A methionine offers its flexible, oily side chain from a helix of YhjQ, a cysteine-rich protein from an unclassified Variovorax. Together with nearby leucines and several polar residues, it forms the target site for a 92-residue minibinder.

Target sequence: MQDAIKACLDCHSMCLRMAMGYCLERGGRHVEQKHLRLMLNCAELCQTSANFMLSDSPLHGRVCLICAEACEACAKSCEQVGDMRECVEECQRCAKSCRTMT

Starting binder: MKKMRVVVESTDSEAAVRQGLRLVLFNPLVSRAKSVELVFEDAKGERVSFNFERVGDDPLFISISNGGSKEEIAEVLKNVRKATATAEELDD

Co-folded model of the target and the binder:
């Protein structure tokens, strides 16, 4: 559980920083509405998933499943727009960790 | 439809940037517009703008209308105090 919590907090931080800084600075495809929505959805679910695990919620397994799906979609979008390798890897790692908590 | 303008002010730069982006991305009155201009203004009054324009049913595309470099955008984003989203719809 602690590894999954850390993975979610790290992914939350990465997606939020990238969306609010790196992506805005690069412009173009990095600020396409669909891409930015996926980034922010992923960041929100990662924070929520970590909170549910920290509070020992009986719903944390279901929240983690949704979080894993959001991370996978975000990773695919990051691959598609390019030049986001660290974000892709972080989202994939987080999704894998979340799926172990279902 | 009319021009719509929504303003977020905050002493927390991260909150201002995040809420400004959320206006464009998730607010149904703004995110479905034909075009949206999102302007971030820092504590010194310096501004950067992002234009979101819909082409048919495609996602919005962005051009940076103030011509700022990556470094100039990064500098303003460090200390944002105000985010303004101006949305326009075109109807025949």
């Amino acid at each position: 559980m602690q590894d999954a919590i850390k993975a979610c907090l790290d992914c939350h931080s990465m997606c939020l920083r990238m969306a609010m800084g790196y992506c805005l600075e690069r412009g173009g495809r990095h600020v396409e509405q669909k891409h930015l929505r996926l980034m922010l959805n992923c960041a929100e679910l990662c924070q929520t998933s970590a909170n549910f695990m920290l509070s020992d919620s009986p719903l944390h397994g279901r929240v983690c499943l949704i979080c894993a799906e959001a991370c996978e979609a975000c990773a695919k979008s990051c691959e598609q727009v390019g030049d986001m390798r660290e974000c892709v890897e972080e989202c994939q790692r987080c999704a894998k960790s979340c799926r172990t908590m279902t | 439809m009319k021009k719509m303008r929504v303003v977020v002010e905050s002493t927390d730069s991260e909150a201002a940037v995040r809420q400004g982006l959320r206006l464009v991305l998730f607010n149904p009155l703004v995110s479905r517009a034909k075009s949206v201009e999102l302007v971030f203004e820092d504590a010194k009054g310096e501004r950067v703008s992002f234009n979101f324009e819909r082409v048919g049913d495609d996602p919005l595309f962005i051009s940076i209308s103030n011509g700022g470099s990556k470094e100039e955008i990064a500098e303003v984003l460090k200390n944002v105090r105000k985010a303004t989203a101006t949305a326009e719809e075109l109807d025949d």

At the start, the binder's first helix lays E14, V17, R18 and L21 against that methionine, target M20. Further along, binder L25 and F26 meet target R37 and L40, while the binder's sheet and second helix gather around target L24. All structures and binding outcomes here are computer predictions, not measurements. Every mutation is in the binder, and each design is built from and compared with the best design so far.

Q: True or false: with V to I at position 36 and E to K at position 46, the binder no longer binds as well.

A: False; it is predicted to bind about as well. Neither strand position has a steady contact with the target before or after, which may explain why even a charge reversal is tolerated. The starting design stays.

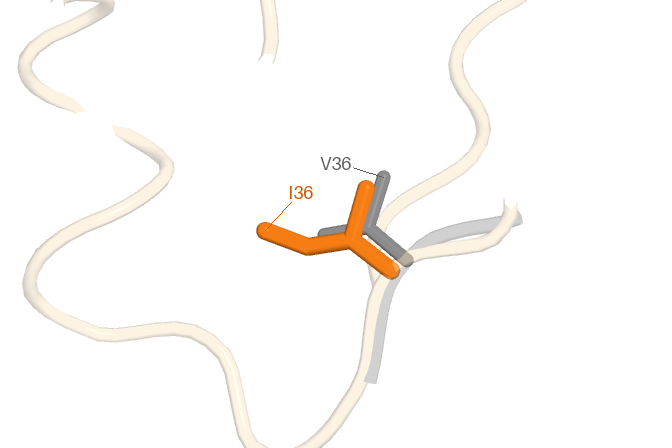
V to I at position 36, with the old side chain gray and the new one orange; target residues, blue in close-ups, are too distant to appear here. Only one of the repeated predictions is pictured each time, with dashes for its possible hydrogen bonds; the discussion ignores those that don't recur across predictions.

Q: Before I order L to A at position 21 and I to V at position 64, do they hurt binding?

A: Yes, predicted binding suffers. Binder L21 spans target M20 and L24, while I64, on the fourth strand, only grazes the latter. Shortening both plausibly leaves a hydrophobic gap, though the variant cannot be placed reliably on the target.

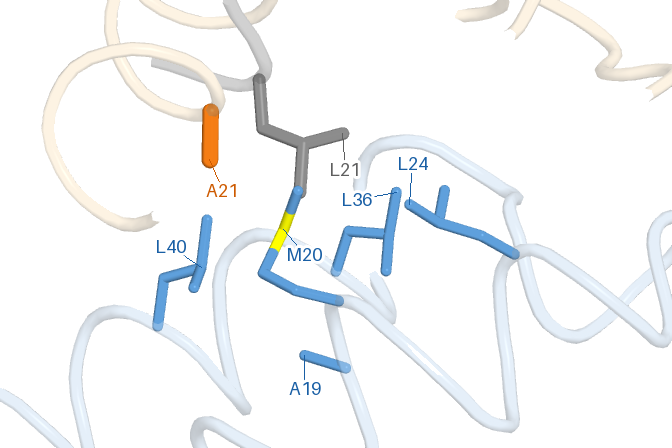
L to A at position 21, near target M20, L24 and L36.

Q: Is the interaction likely to be reinforced by V to I at position 17 and L to I at position 77?

A: No, it is predicted to be undermined. Binder V17 rests on target M20, and L77, in the second helix, on target L24. The new contacts are uncertain, but both mutations preserve hydrophobicity, suggesting that shape matters.

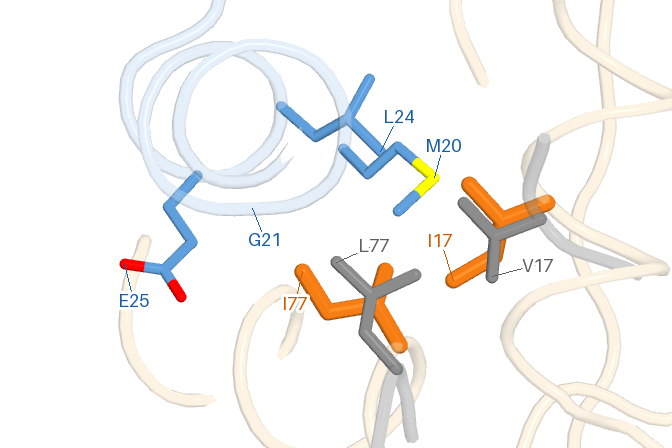
V to I at position 17 and L to I at position 77, near target M20 and L24.

Q: What happens to binding with E to W at position 14 and V to Y at position 17?

A: It is expected to go down. Both original residues touch target M20. Methionine often welcomes aromatic neighbours, but two large rings may crowd this spot; there is no dependable structure to confirm it.

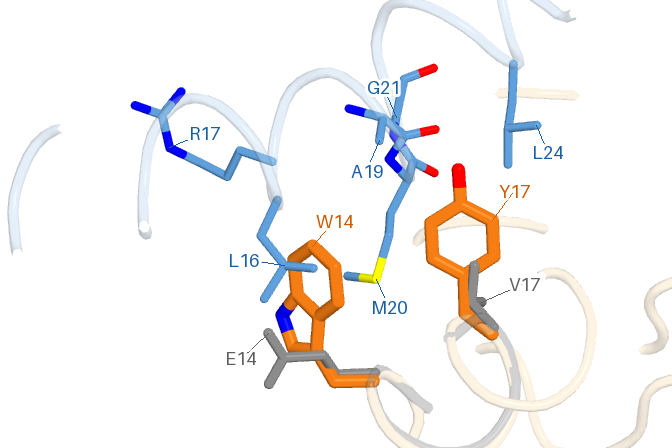
E to W at position 14 and V to Y at position 17, overlaid on the earlier pose near target L16 and M20.

Q: True or false: binding weakens with R to S at position 18, L to R at 25, L to V at 60 and I to L at 62.

A: True, it is predicted to bind less well. Binder L25 nestles among target Q33, L36, R37 and L40, where arginine could bury a charge beside another positive one. The variant's placement is unresolved, and the other mutations may disturb contacts with target M20, Q33 and V31.

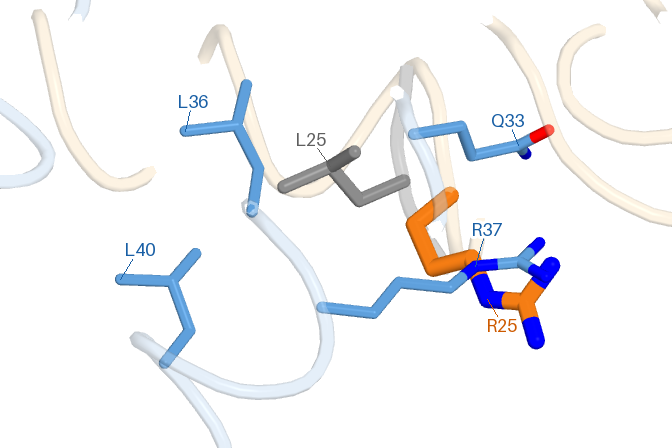
L to R at position 25, overlaid on the earlier pose among target Q33, L36, R37 and L40.

Q: Before I order E to S at position 14 and R to K at position 22, do they hurt binding?

A: Yes, modelled binding suffers, and no clear arrangement emerges. Binder R22 forms a salt bridge with target E44. Lysine keeps the charge but may lack the reach, while serine at 14 offers target M20 less surface.

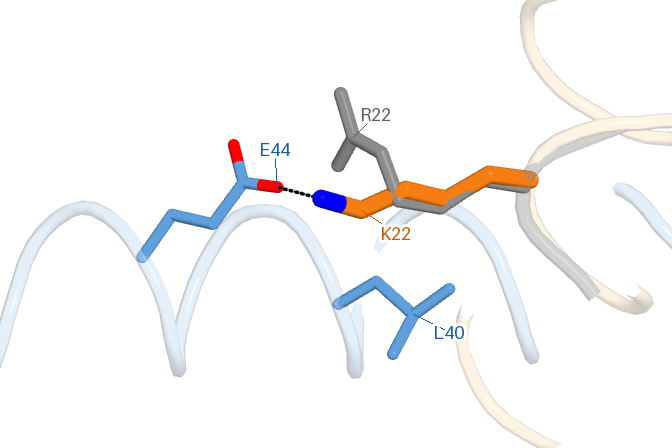
R to K at position 22, near target L40 and E44.

Q: Is the interaction likely to be reinforced by F to L at position 50 and K to L at position 70?

A: No, it is computed to weaken. Replacing binder K70 removes a positive charge near target R26, but replacing F50 removes a third-strand ring from target L24. That loss may outweigh any relief, although the new contacts are unknown.

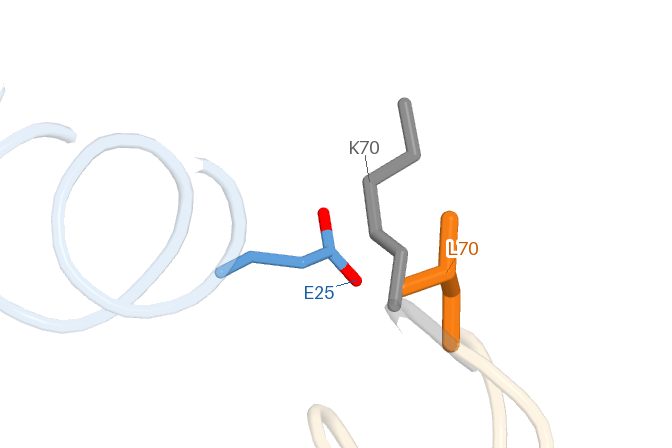
K to L at position 70, beside target E25.

Q: What happens with V to W at position 17, F to W at 50, R to Q at 54 and L to S at 60?

A: Predicted binding goes down. The tryptophans may overfill the spaces beside target M20 and L24, and serine could lose binder L60's contact with target Q33, which R54 only brushes. Without a reliable pose, the cause stays open.

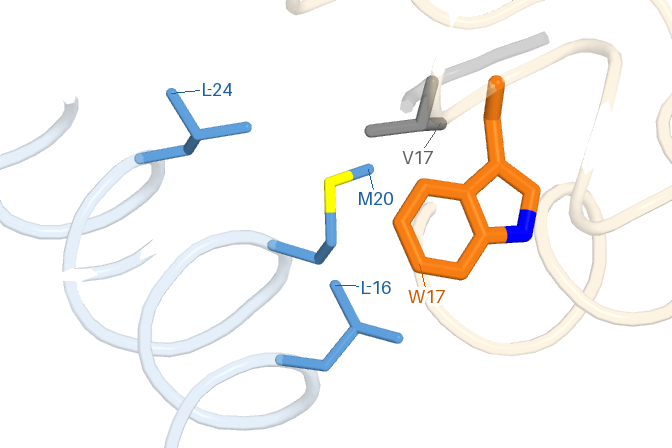
V to W at position 17, near target L16, M20 and L24.

Q: True or false: binding weakens with L to F at position 25, F to W at 26, F to I at 50 and A to V at 74.

A: True, by prediction, so the starting design still stands. Larger residues at 25 and 26 may fit poorly against target R37 and L40. Positions 50 and 74, originally against target L24 and E25, change shape too, and the resulting fit is uncertain.

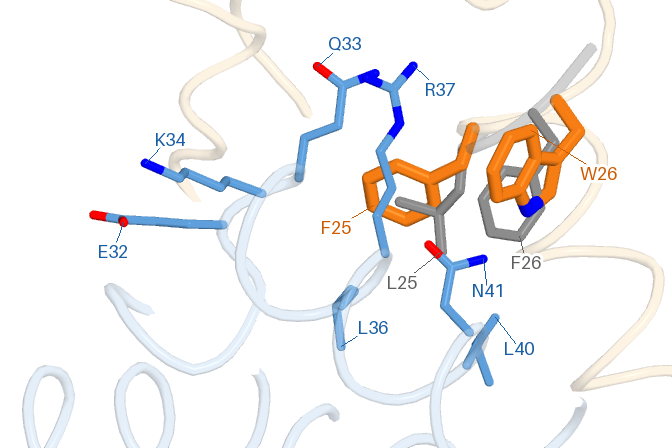
L to F at position 25 and F to W at position 26, overlaid on the earlier pose near target R37 and L40.

Q: Before I order M to L at position 4 and F to W at position 52, do they hurt binding?

A: No, they are predicted to help greatly, and this becomes the best design so far. On the third strand, binder F52 only skims target V31 and L36. Tryptophan brings a ring NH that phenylalanine lacks, and it hydrogen-bonds to the backbone of target V31. This probably drives the gain, since position 4 makes no steady contact, but neither mutation is tested alone.

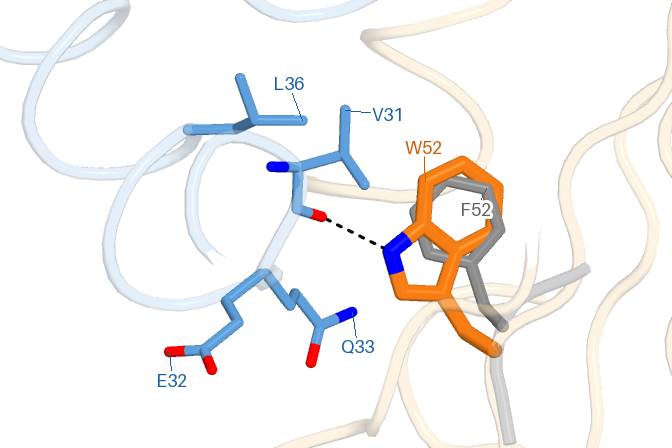
F to W at position 52, near target V31, Q33 and L36.

Q: Is the interaction likely to be reinforced by K to R at position 2, E to R at 14 and P to M at 59?

A: Yes, it is predicted to strengthen, and all three are carried forward. Binder M59, on the fourth strand, settles against target Q33, which proline hardly reached. Position 14 still touches target M20, and position 2 stays out of contact. Binder R18, W52 and F61 gain contacts with target L16, Q33 and G28, respectively, suggesting a closer fit overall.

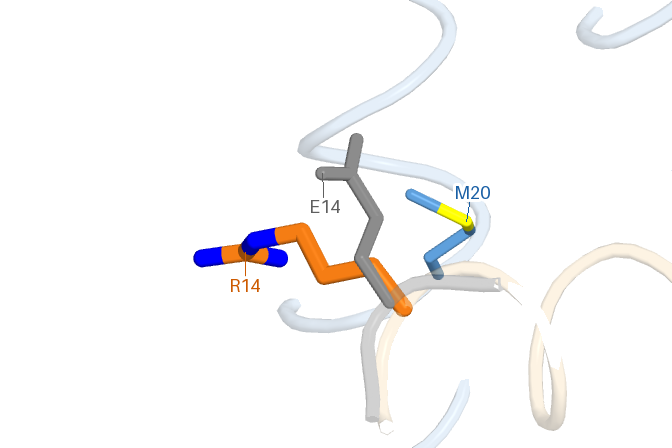
E to R at position 14, beside target M20.

Q: What happens with R to L at position 18, I to G at 62, N to D at 66 and K to P at 70?

A: Predicted binding goes up, making this the best design so far. Binder L18 gives up target L16 but offers target M20 a nonpolar partner. Binder P70 keeps the contact with target E25 and removes the like charge near target R26. Either could help; positions 62 and 66 have no steady contact before or after this step.

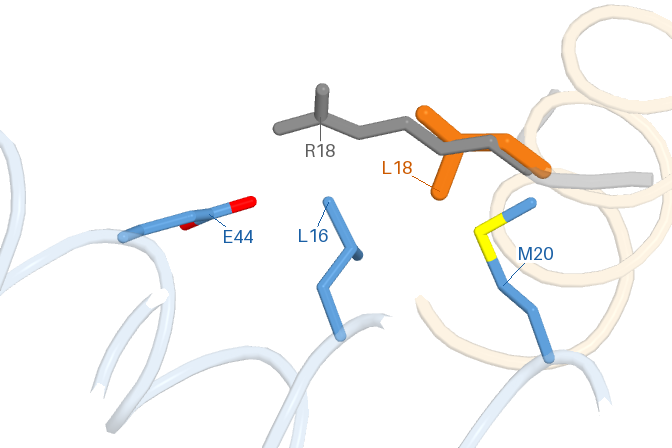
R to L at position 18, near target L16, M20 and E44.

Q: True or false: binding weakens with V to T at position 24, F to I at 26 and F to I at 50.

A: True, it is predicted to bind far less well. Binder position 24 loses its backbone hydrogen bond to target Q33, I26 keeps target L40 but loses R37, and I50 scarcely reaches target L24 and V31. Binder L25 also lets go of target R37, and F40 of target L24. Isoleucine seems unable to cover what the rings did.

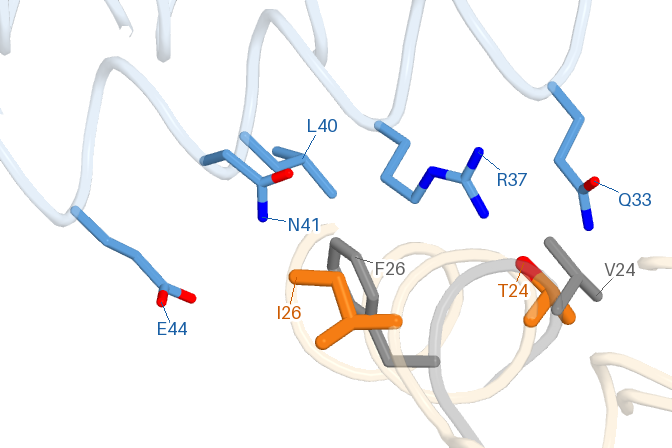
V to T at position 24 and F to I at position 26, near target Q33, R37 and L40.

Q: Before I order L to M at position 18, L to M at 25 and F to Q at 26, do they hurt binding?

A: Yes, predicted binding suffers badly. Both methionines keep the leucines' contacts, and M18 adds target L16. Binder Q26 hydrogen-bonds to target E44 but abandons target R37 and L40, while W52 slips off target Q33. The new bond appears a poor trade for the lost packing.

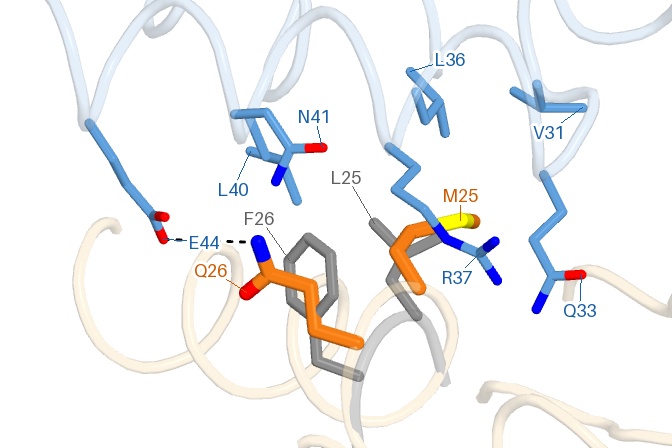
L to M at position 25 and F to Q at position 26, near target R37, L40 and E44.

Q: Is the interaction likely to be reinforced by R to L at position 14 and L to E at position 60?

A: No, it is predicted to be severely undermined. The shorter L14 hardly meets target M20. Position 60 only grazes target E32 in either form, but glutamate there may be repelled. Binder L25 loses its hydrogen bond to target R37 and F26 its packing there, hinting at a wider shift.

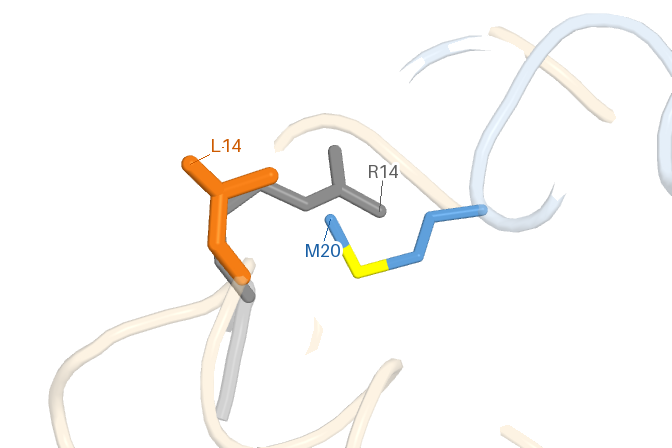
R to L at position 14, beside target M20.

Q: What happens with L to N at position 25, F to G at 26, F to R at 40 and L to K at 60?

A: Computed binding falls sharply, with no trustworthy pose. The first three mutations remove hydrophobic side chains that cover target L36, L40 and L24. That probably matters more than the change at peripheral position 60.

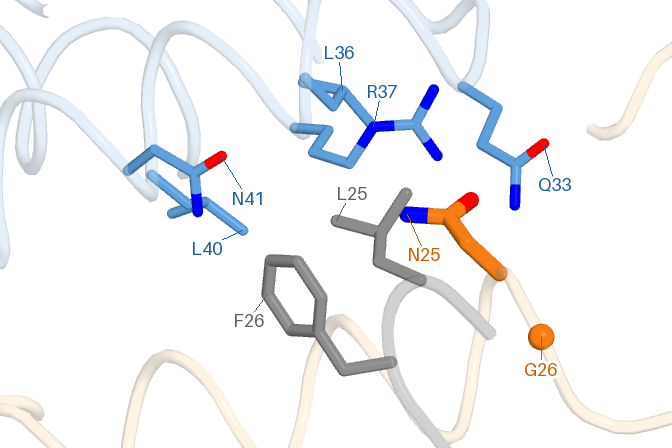
L to N at position 25 and F to G at position 26, near target L36, R37 and L40.

Q: True or false: binding weakens with R to V at position 14, L to A at 21 and F to I at 50.

A: True, predicted binding is much weaker. The original residues together cover target M20, L24 and V31. Every replacement is smaller, so lost packing is plausible, though the new contacts cannot be established.

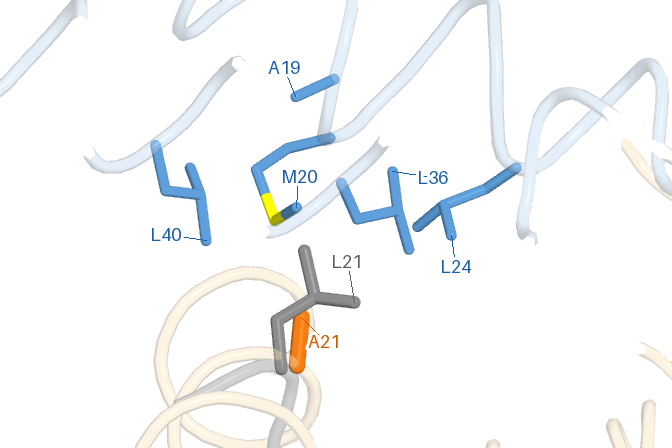
L to A at position 21, near target M20, L24 and L40.

Q: Before I order L to N at position 21, R to L at 22, L to I at 25 and I to L at 64, do they hurt binding?

A: Yes, modelled binding suffers heavily. Asparagine is polar where target M20 and L24 are oily, and leucine cannot form the salt bridge to target E44. These are the likelier causes, but with no settled pose the subtler swaps cannot be excluded.

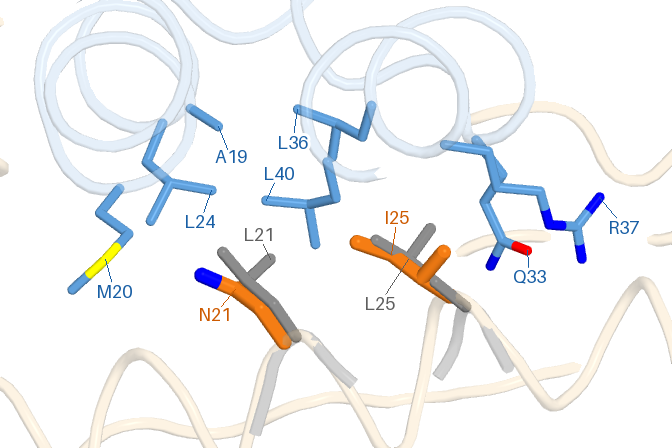
L to N at position 21 and L to I at position 25, overlaid on the earlier pose near target M20, L24 and L36.

Q: Is the interaction likely to be reinforced by L to F at position 21, F to M at 26 and A to G at 74?

A: No, it is predicted to weaken greatly. Binder F21 gains target L36, but R14 and V17 lose target M20, as though the ring props the helix away. Target R37 loses its packing with position 26 and its hydrogen bond with binder L25, and G74 scarcely meets target E25. A new contact between binder F61 and target G27 does not appear to compensate.

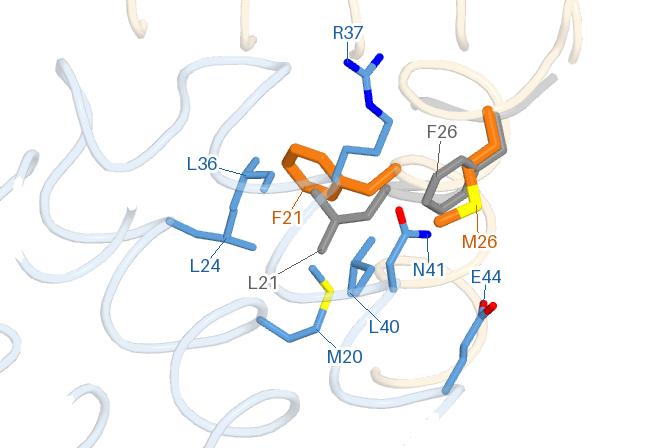
L to F at position 21 and F to M at position 26, near target M20, L36, R37 and L40.

The best design overall is predicted to bind far better than the start. It carries R2, L4, R14, L18, W52, M59, G62, D66 and P70.

Final binder: MRKLRVVVESTDSRAAVLQGLRLVLFNPLVSRAKSVELVFEDAKGERVSFNWERVGDDMLFGSISDGGSPEEIAEVLKNVRKATATAEELDD

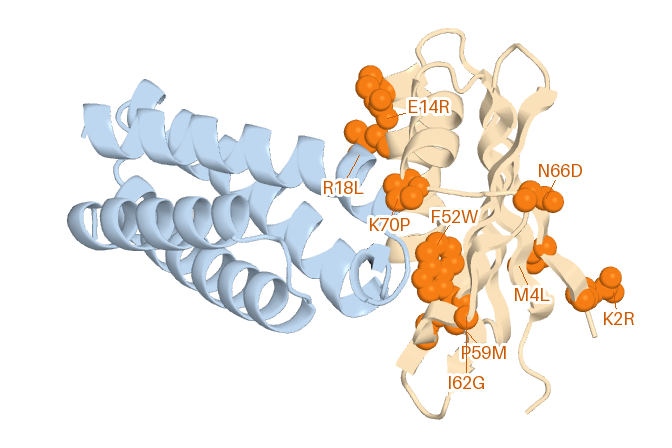
The final complex, with the target pale blue, the binder pale orange and side chains that differ from the start as orange spheres.

For this target, the predictions favor a closely fitted, mostly hydrophobic first helix. Binder V17, L18 and L21 surround target M20, with the long R14 alongside. Binder L25 and F26 cover target R37 and L40, and R22 pairs with target E44. From the rest of the fold, F40, F50 and L77 enclose target L24, W52 donates a hydrogen bond to the backbone of target V31, M59 meets target Q33, and F61 lies along target G28, V31 and E32. Uncharged P70, I73 and A74 rest on target E25.

The predictions disfavor shrinking, enlarging or adding polarity to binder positions 21, 25 and 26, adding bulk at 17, replacing F50 or R22, and placing like charges near target R26 or E32. Because the mutations always come in groups, each of these preferences is an inference. Together they favor keeping the hydrophobic centre intact while adding hydrogen bonds and packing around its edge.